Mutating a nanobody against the DjlA N-terminal domain-containing protein

The target is the co-chaperone DjlA N-terminal domain-containing protein from Alphaproteobacteria.

Target sequence: MATHHDSLIAIMVLVSAADNDIADQELKKMADVVRSWPVFNTFDIETLPETARRIATALEGEDGLEVLFGDMQSALSSQLCETGYALACEMAAADGVLTDEEMQVLELVRHRLNIDRLIAAGIERGARARYAVA

Starting nanobody, numbered sequentially: EVQLVESGGGLVQAGGSLRLSCAASGSIRNVIKVGWYRQAPGKQRVVVASILDLTLLEYSNSVKGRFTISRDNAKNTVYLQMNSLKPEDTAVYYCWLFKLYSGRYWGQGTQVTVSS

All structures and outcomes here come from computation, not from laboratory measurement.

Step 1. Binder valine 31 grazes target Leu65, while isoleucine 32 rests on Leu65, Gln104 and Leu108. What happens on mutating valine 31 to phenylalanine and isoleucine 32 to threonine in CDR1?

Result: Predicted binding weakens, and the starting design remains the baseline. No reliable pose emerges, but threonine may be too polar for the target's leucines.

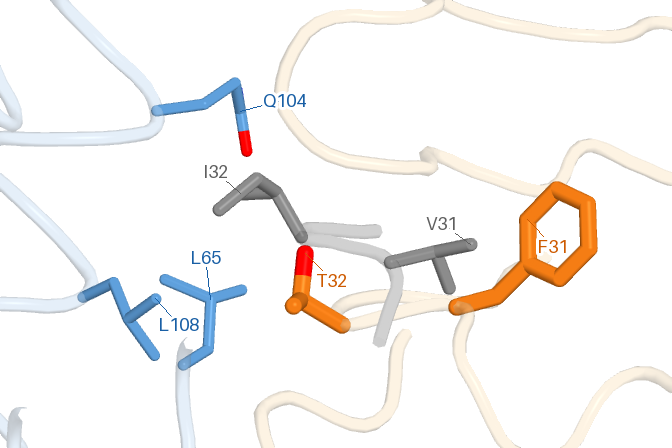
Valine 31 to phenylalanine and isoleucine 32 to threonine (old gray, new orange), near target Leu65, Gln104 and Leu108 (blue). In every panel, a dashed line is a polar contact in that particular model; the description keeps to bonds found in a majority of the models.

Step 2. CDR1's asparagine 30 hydrogen-bonds to the target backbone at Leu59, Gly61 and Leu65, and CDR2's leucine 56 touches target His111. What about asparagine 30 to serine with leucine 56 to tyrosine?

Result: The modelled interface deteriorates. Tyrosine keeps the His111 contact, but serine only brushes Leu65, probably being too short for those backbone bonds.

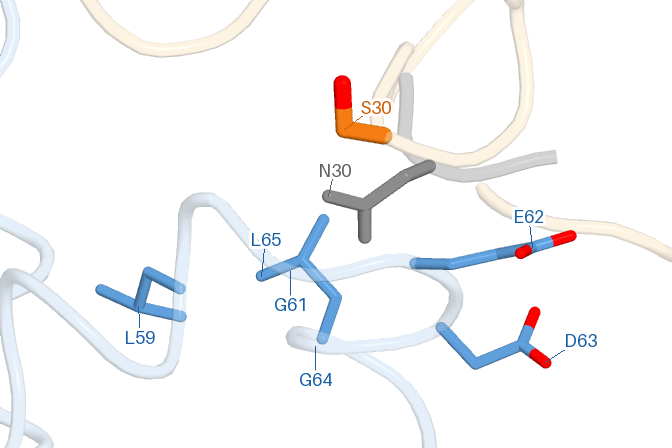
Asparagine 30 to serine, near target Leu59, Gly61 and Leu65.

Step 3. CDR1's isoleucine 28 has no lasting contact, and leucine 56 lies against target His111. What follows from isoleucine 28 to leucine and leucine 56 to glutamate?

Result: The pair is predicted to boost binding and enters the baseline. Position 28 stays uninvolved, while glutamate hydrogen-bonds to His111 and forms salt bridges with target Arg110 and Arg117. Its negative charge likely suits this basic patch.

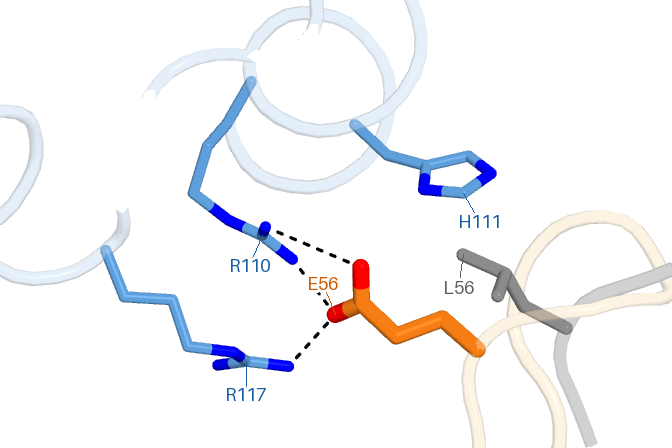
Leucine 56 to glutamate, near target Arg110, His111 and Arg117.

Step 4. Isoleucine 32 meets target Gln104 and Leu108, CDR2's leucine 52 meets Glu107 and His111, and CDR3's serine 102 grazes Glu101. How do isoleucine 32 to alanine, leucine 52 to glycine and serine 102 to tyrosine fare?

Result: Binding is far less likely, by the model. The pose is uncertain, but trimming two hydrophobic side chains plausibly removes packing against the target helix.

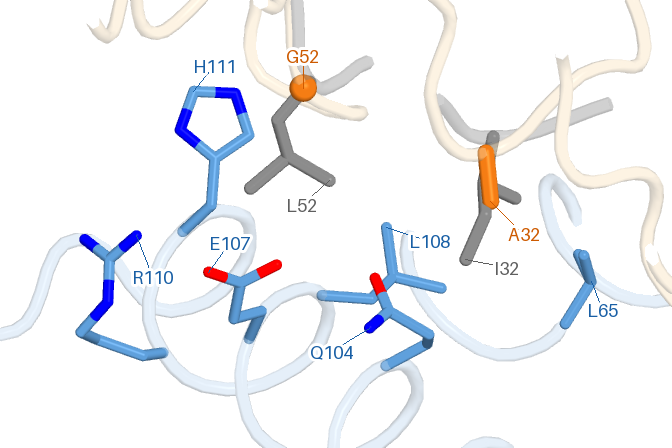
Isoleucine 32 to alanine and leucine 52 to glycine, overlaid on the earlier pose near target Glu107 and Leu108.

Step 5. In CDR3, phenylalanine 98 contacts target Glu101 and Gln104, and arginine 104 pairs with Asp100. What comes of phenylalanine 98 to tyrosine and arginine 104 to asparagine?

Result: This design is predicted to bind more tightly and becomes the baseline. Tyrosine retains Gln104 and the salt bridge disappears, but binder Leu100 gains packing on target Gln104 and Val105, which may compensate.

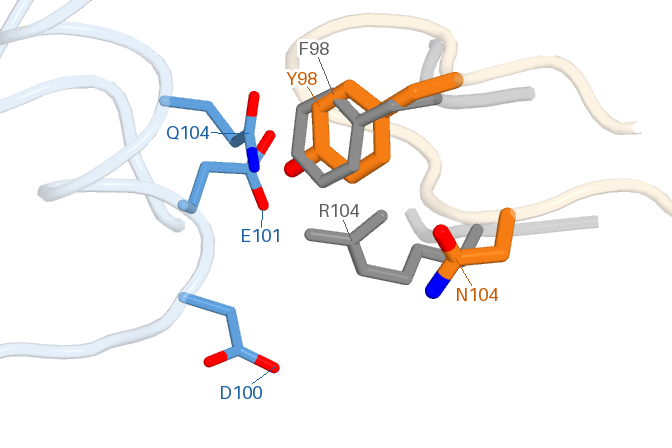
Phenylalanine 98 to tyrosine and arginine 104 to asparagine, near target Asp100, Glu101 and Gln104.

Step 6. CDR3's tyrosine 101 bonds to target Leu14's backbone and touches Ala17, Ala18, Leu59 and Glu101. Leucine 52 and glutamate 56 both contact target His111. What about leucine 52 to phenylalanine, glutamate 56 to leucine and tyrosine 101 to leucine?

Result: Predicted binding falls sharply. Phenylalanine sits on target Glu107 and Leu108, and leucine 101 keeps only Ala17 and Leu59. Salt bridges lost from binder positions 33 and 56 may contribute.

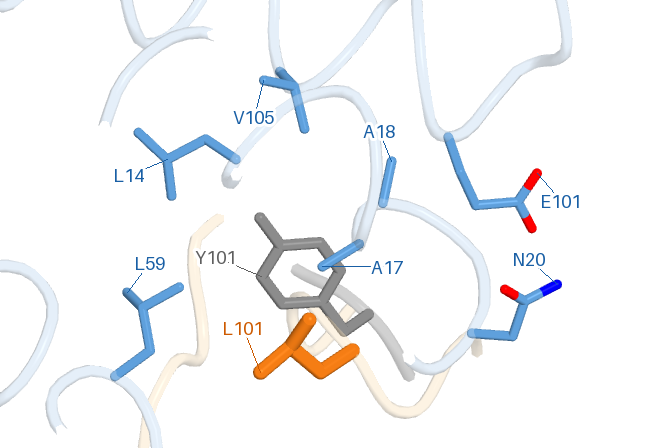
Tyrosine 101 to leucine, near target Leu14, Ala17 and Leu59.

Step 7. CDR1's lysine 33 pairs with target Glu107, which leucine 52 also touches, and leucine 100 contacts target Leu65, Gln104 and Val105. What follows lysine 33 to glutamine, leucine 52 to valine and leucine 100 to methionine?

Result: The model makes binding much less likely. Without a dependable pose, contacts cannot explain why.

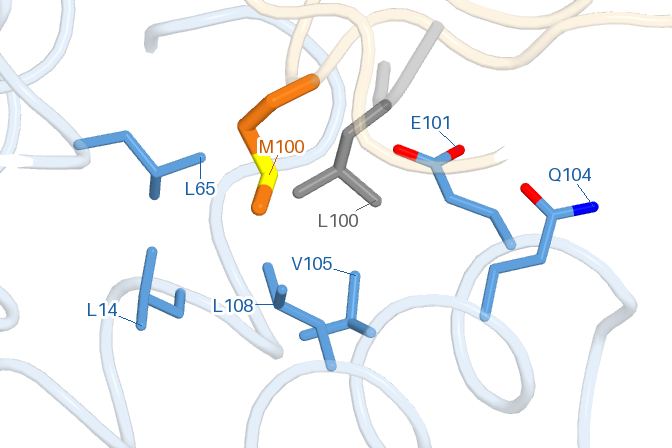
Leucine 100 to methionine, near target Leu65, Gln104 and Val105.

Step 8. CDR2's aspartate 53 forms a salt bridge with target Arg112 but lies near the like-charged Glu66. Tyrosine 98 rests on target Gln104. How do aspartate 53 to tyrosine and tyrosine 98 to asparagine fare?

Result: They are predicted to diminish binding greatly. No trustworthy pose emerges, though losing both a charge pair and ring packing could be responsible.

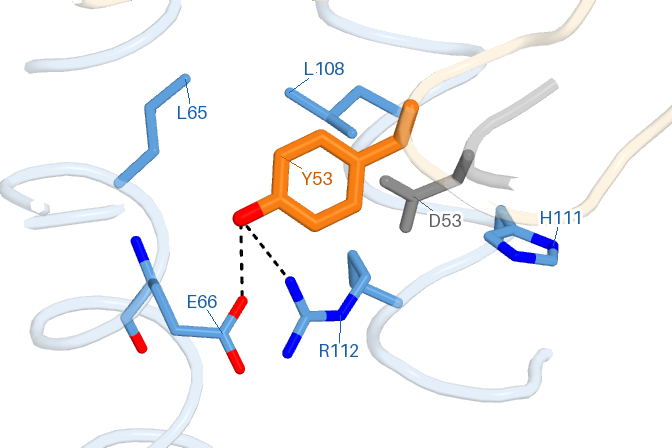
Aspartate 53 to tyrosine, near target Glu66 and Arg112.

Step 9. Binder positions 52, 53 and 98 contact target Glu107, Arg112 and Gln104, respectively. What about leucine 52 to isoleucine, aspartate 53 to asparagine and tyrosine 98 to tryptophan?

Result: Much weaker binding is predicted, with no clear placement. Chemical resemblance may be insufficient where exact shape or charge matters.

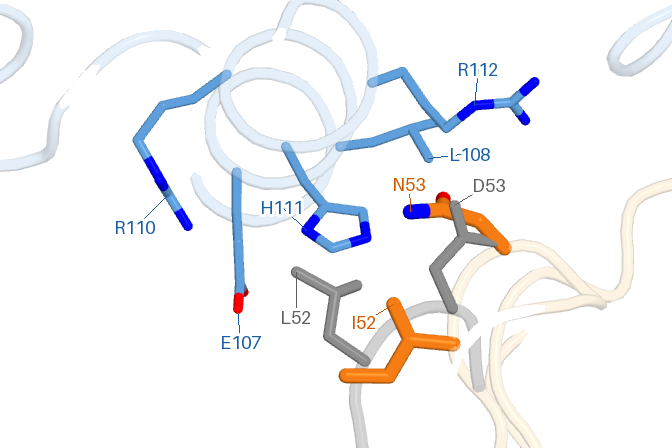
Leucine 52 to isoleucine and aspartate 53 to asparagine, near target Glu107, His111 and Arg112.

Step 10. Aspartate 53 pairs with target Arg112, leucine 100 touches Val105, and tyrosine 101 bonds to Leu14. What comes of aspartate 53 to tryptophan, leucine 100 to phenylalanine and tyrosine 101 to asparagine?

Result: The modelled interface deteriorates. In a shifted pose, tryptophan reaches target Leu65 and Phe69, phenylalanine meets Leu14, Ala17 and Leu59, and asparagine bonds to Asp21 and Glu60. These gains apparently cannot offset losing the Arg112 salt bridge and binder Arg29's bonds to the target backbone.

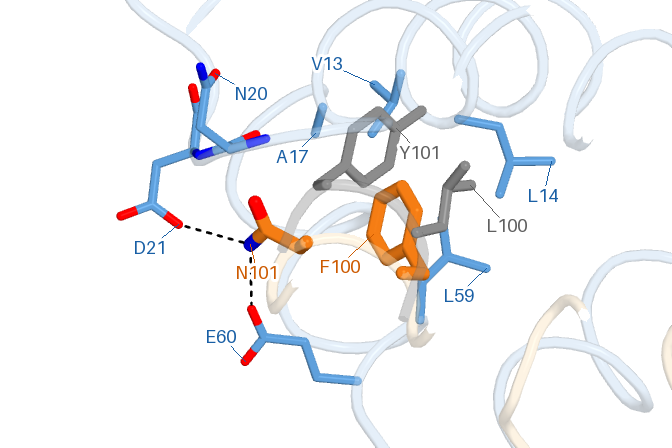
Leucine 100 to phenylalanine and tyrosine 101 to asparagine near target Ala17 and Asp21, with the old binder overlaid on the new pose.

Step 11. CDR1's arginine 29 bonds to the backbone of target Leu59, Glu60 and Gly61, while tyrosine 98 touches Gln104. What happens with arginine 29 to leucine and tyrosine 98 to valine?

Result: Computed binding drops steeply. Valine still touches Gln104 and leucine meets target Glu62, but leucine's side chain cannot hydrogen-bond, a likely cost along this loop.

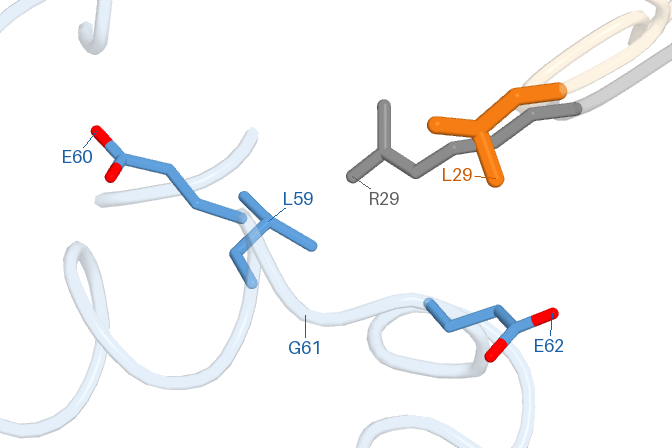
Arginine 29 to leucine, near target Leu59 through Glu62.

Step 12. Aspartate 53 pairs with target Arg112, and tyrosine 101 covers Ala17, Ala18 and Leu59. How do aspartate 53 to threonine and tyrosine 101 to proline fare?

Result: The modelled interface deteriorates badly. The pose moves, threonine rests on target Leu108, and proline only skims Ala17, Asp21 and Glu60. Both loops probably lose an anchor.

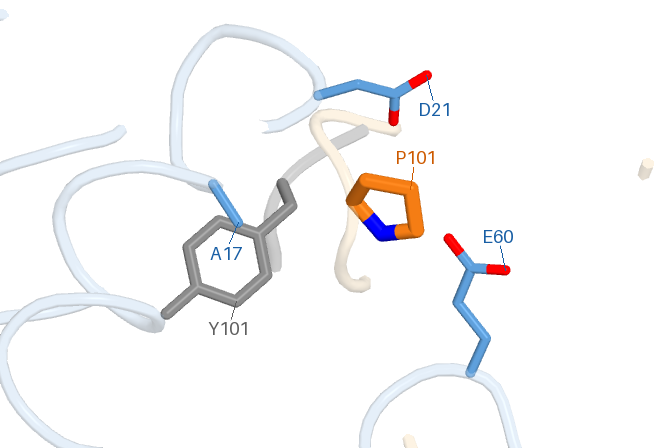
Tyrosine 101 to proline near target Ala17, Asp21 and Glu60, with the old binder overlaid on the new pose.

Step 13. Leucine 52 lies on target Glu107 and His111, and tyrosine 101 bonds to Leu14. What do leucine 52 to phenylalanine and tyrosine 101 to leucine do with glutamate 56 retained?

Result: The design is predicted to bind far more weakly. Phenylalanine adds target Leu108, leucine keeps Ala17 and Leu59, and binder Arg29 loses backbone bonds. Losing glutamate was therefore probably not step 6's only problem.

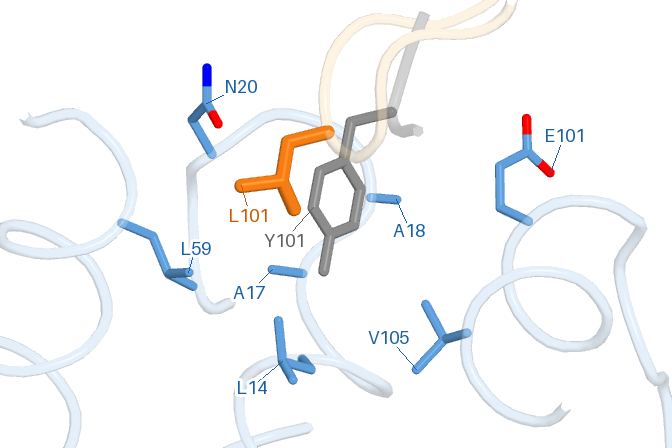
Tyrosine 101 to leucine, near target Ala17, Ala18 and Leu59.

Step 14. Leucine 52 touches target His111, glutamate 56 pairs with Arg110 and Arg117, and leucine 100 meets Leu65, Gln104 and Val105. What about leucine 52 to phenylalanine, glutamate 56 to serine and leucine 100 to proline?

Result: A large loss of binding is predicted. The pose changes, with phenylalanine on target Glu107 and Leu108, serine disengaged and proline touching only Leu65. Lost charge pairing and altered packing may both contribute.

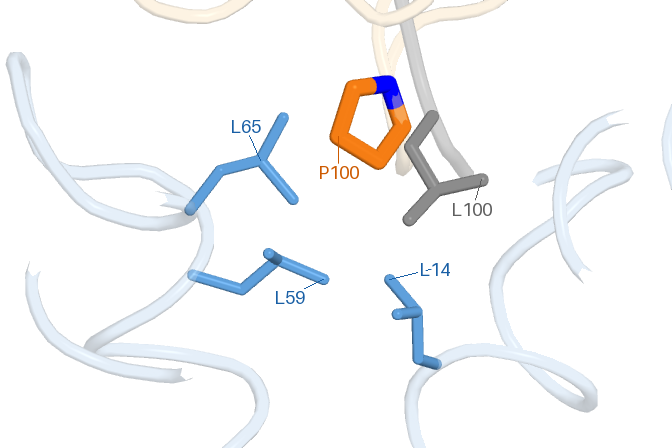
Leucine 100 to proline near target Leu14, Leu59 and Leu65, with the old binder overlaid on the new pose.

Step 15. Arginine 29 bonds to the target backbone around Glu60, isoleucine 32 touches Leu108, and glutamate 56 faces the basic patch. What follows arginine 29 to glutamate, isoleucine 32 to phenylalanine and glutamate 56 to valine?

Result: Binding is less likely, by the model. Phenylalanine contacts target Glu107 and Leu108, valine merely grazes His111, and glutamate 29 disengages, perhaps repelled by the acidic loop.

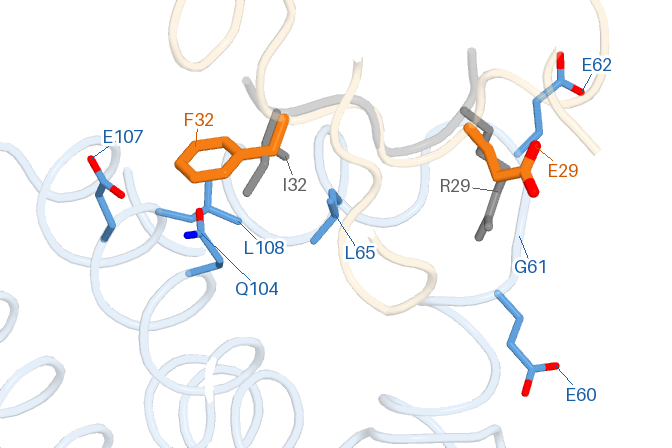
Arginine 29 to glutamate and isoleucine 32 to phenylalanine, near target Glu60, Glu62 and Leu108.

Step 16. Lysine 33 pairs with target Glu107, tyrosine 101 covers Ala17, Ala18 and Leu59, and serine 102 brushes Glu101. What comes of lysine 33 to threonine, tyrosine 101 to leucine and serine 102 to glycine?

Result: The modelled interface improves, giving a new baseline. In a shifted pose, threonine hydrogen-bonds to target Gln104, leucine contacts Ala17 and Leu59, and binder Asn30 regains bonds to the target backbone. Glycine's flexibility may help. Leucine 101 is tolerated here, casting suspicion on phenylalanine 52 in steps 6 and 13.

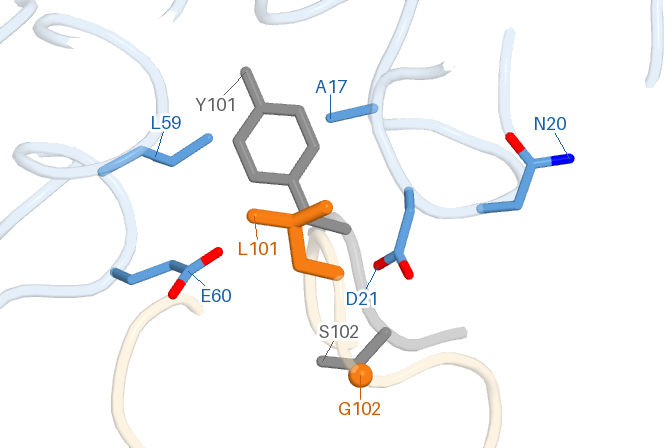
Tyrosine 101 to leucine and serine 102 to glycine near target Ala17 and Leu59, with the old binder overlaid on the new pose.

Step 17. Tyrosine 98 now bonds to target Ala18's backbone and touches Glu101 and Gln104, while leucine 101 meets Ala17 and Leu59. How do tyrosine 98 to arginine and leucine 101 to tyrosine fare?

Result: They are predicted to diminish binding severely. Arginine pairs with target Glu101 and tyrosine bonds to Leu14's backbone, but the pose moves. Binder Asn30 loses its backbone bonds and Ile32 its packing, which may outweigh those gains.

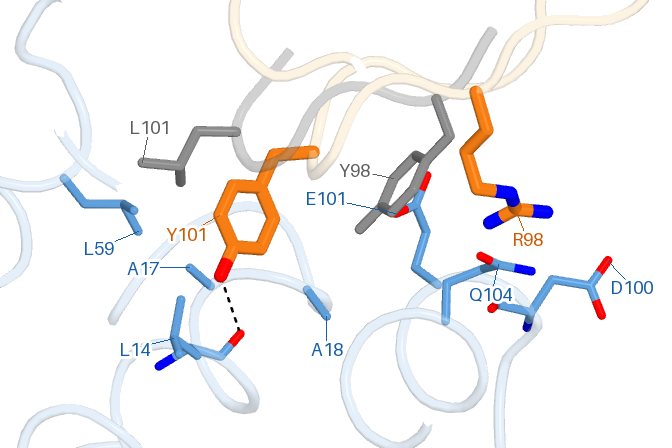
Tyrosine 98 to arginine and leucine 101 to tyrosine, near target Leu14, Ala18 and Glu101.

The best design comes from step 16 and also carries the mutations of steps 3 and 5. It is predicted to bind far more tightly than the start, with moderate confidence in its modelled interface.

Final sequence: EVQLVESGGGLVQAGGSLRLSCAASGSLRNVITVGWYRQAPGKQRVVVASILDLTELEYSNSVKGRFTISRDNAKNTVYLQMNSLKPEDTAVYYCWLYKLLGGNYWGQGTQVTVSS

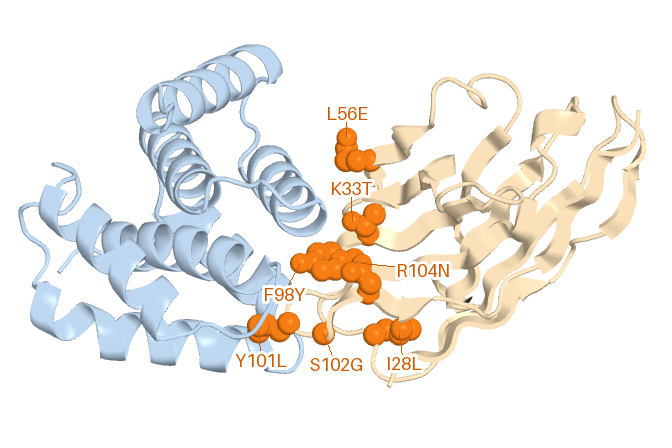
The final complex, with the target pale blue, the binder pale orange and mutated side chains as orange spheres.

The predictions favor acidic side chains at binder positions 53 and 56, facing target His111, Arg112 and Arg117, and aliphatic ones at 32 and 52, against Leu108. They also favor hydrogen-bond donors, binder Arg29 and Asn30, along the target backbone from Leu59 to Leu65. In CDR3, they favor tyrosine at 98, by target Ala18 and Gln104, and leucines at 100 and 101, over Ala17 and Leu59. Binder Leu101 is favored only in company with Thr33 and Gly102.

By the model, the changes to avoid are replacing binder Leu52, removing the CDR2 acids, stripping the donors at 29 and 30, and putting proline at 100 or 101. Because every step combines mutations, each of these preferences remains an inference.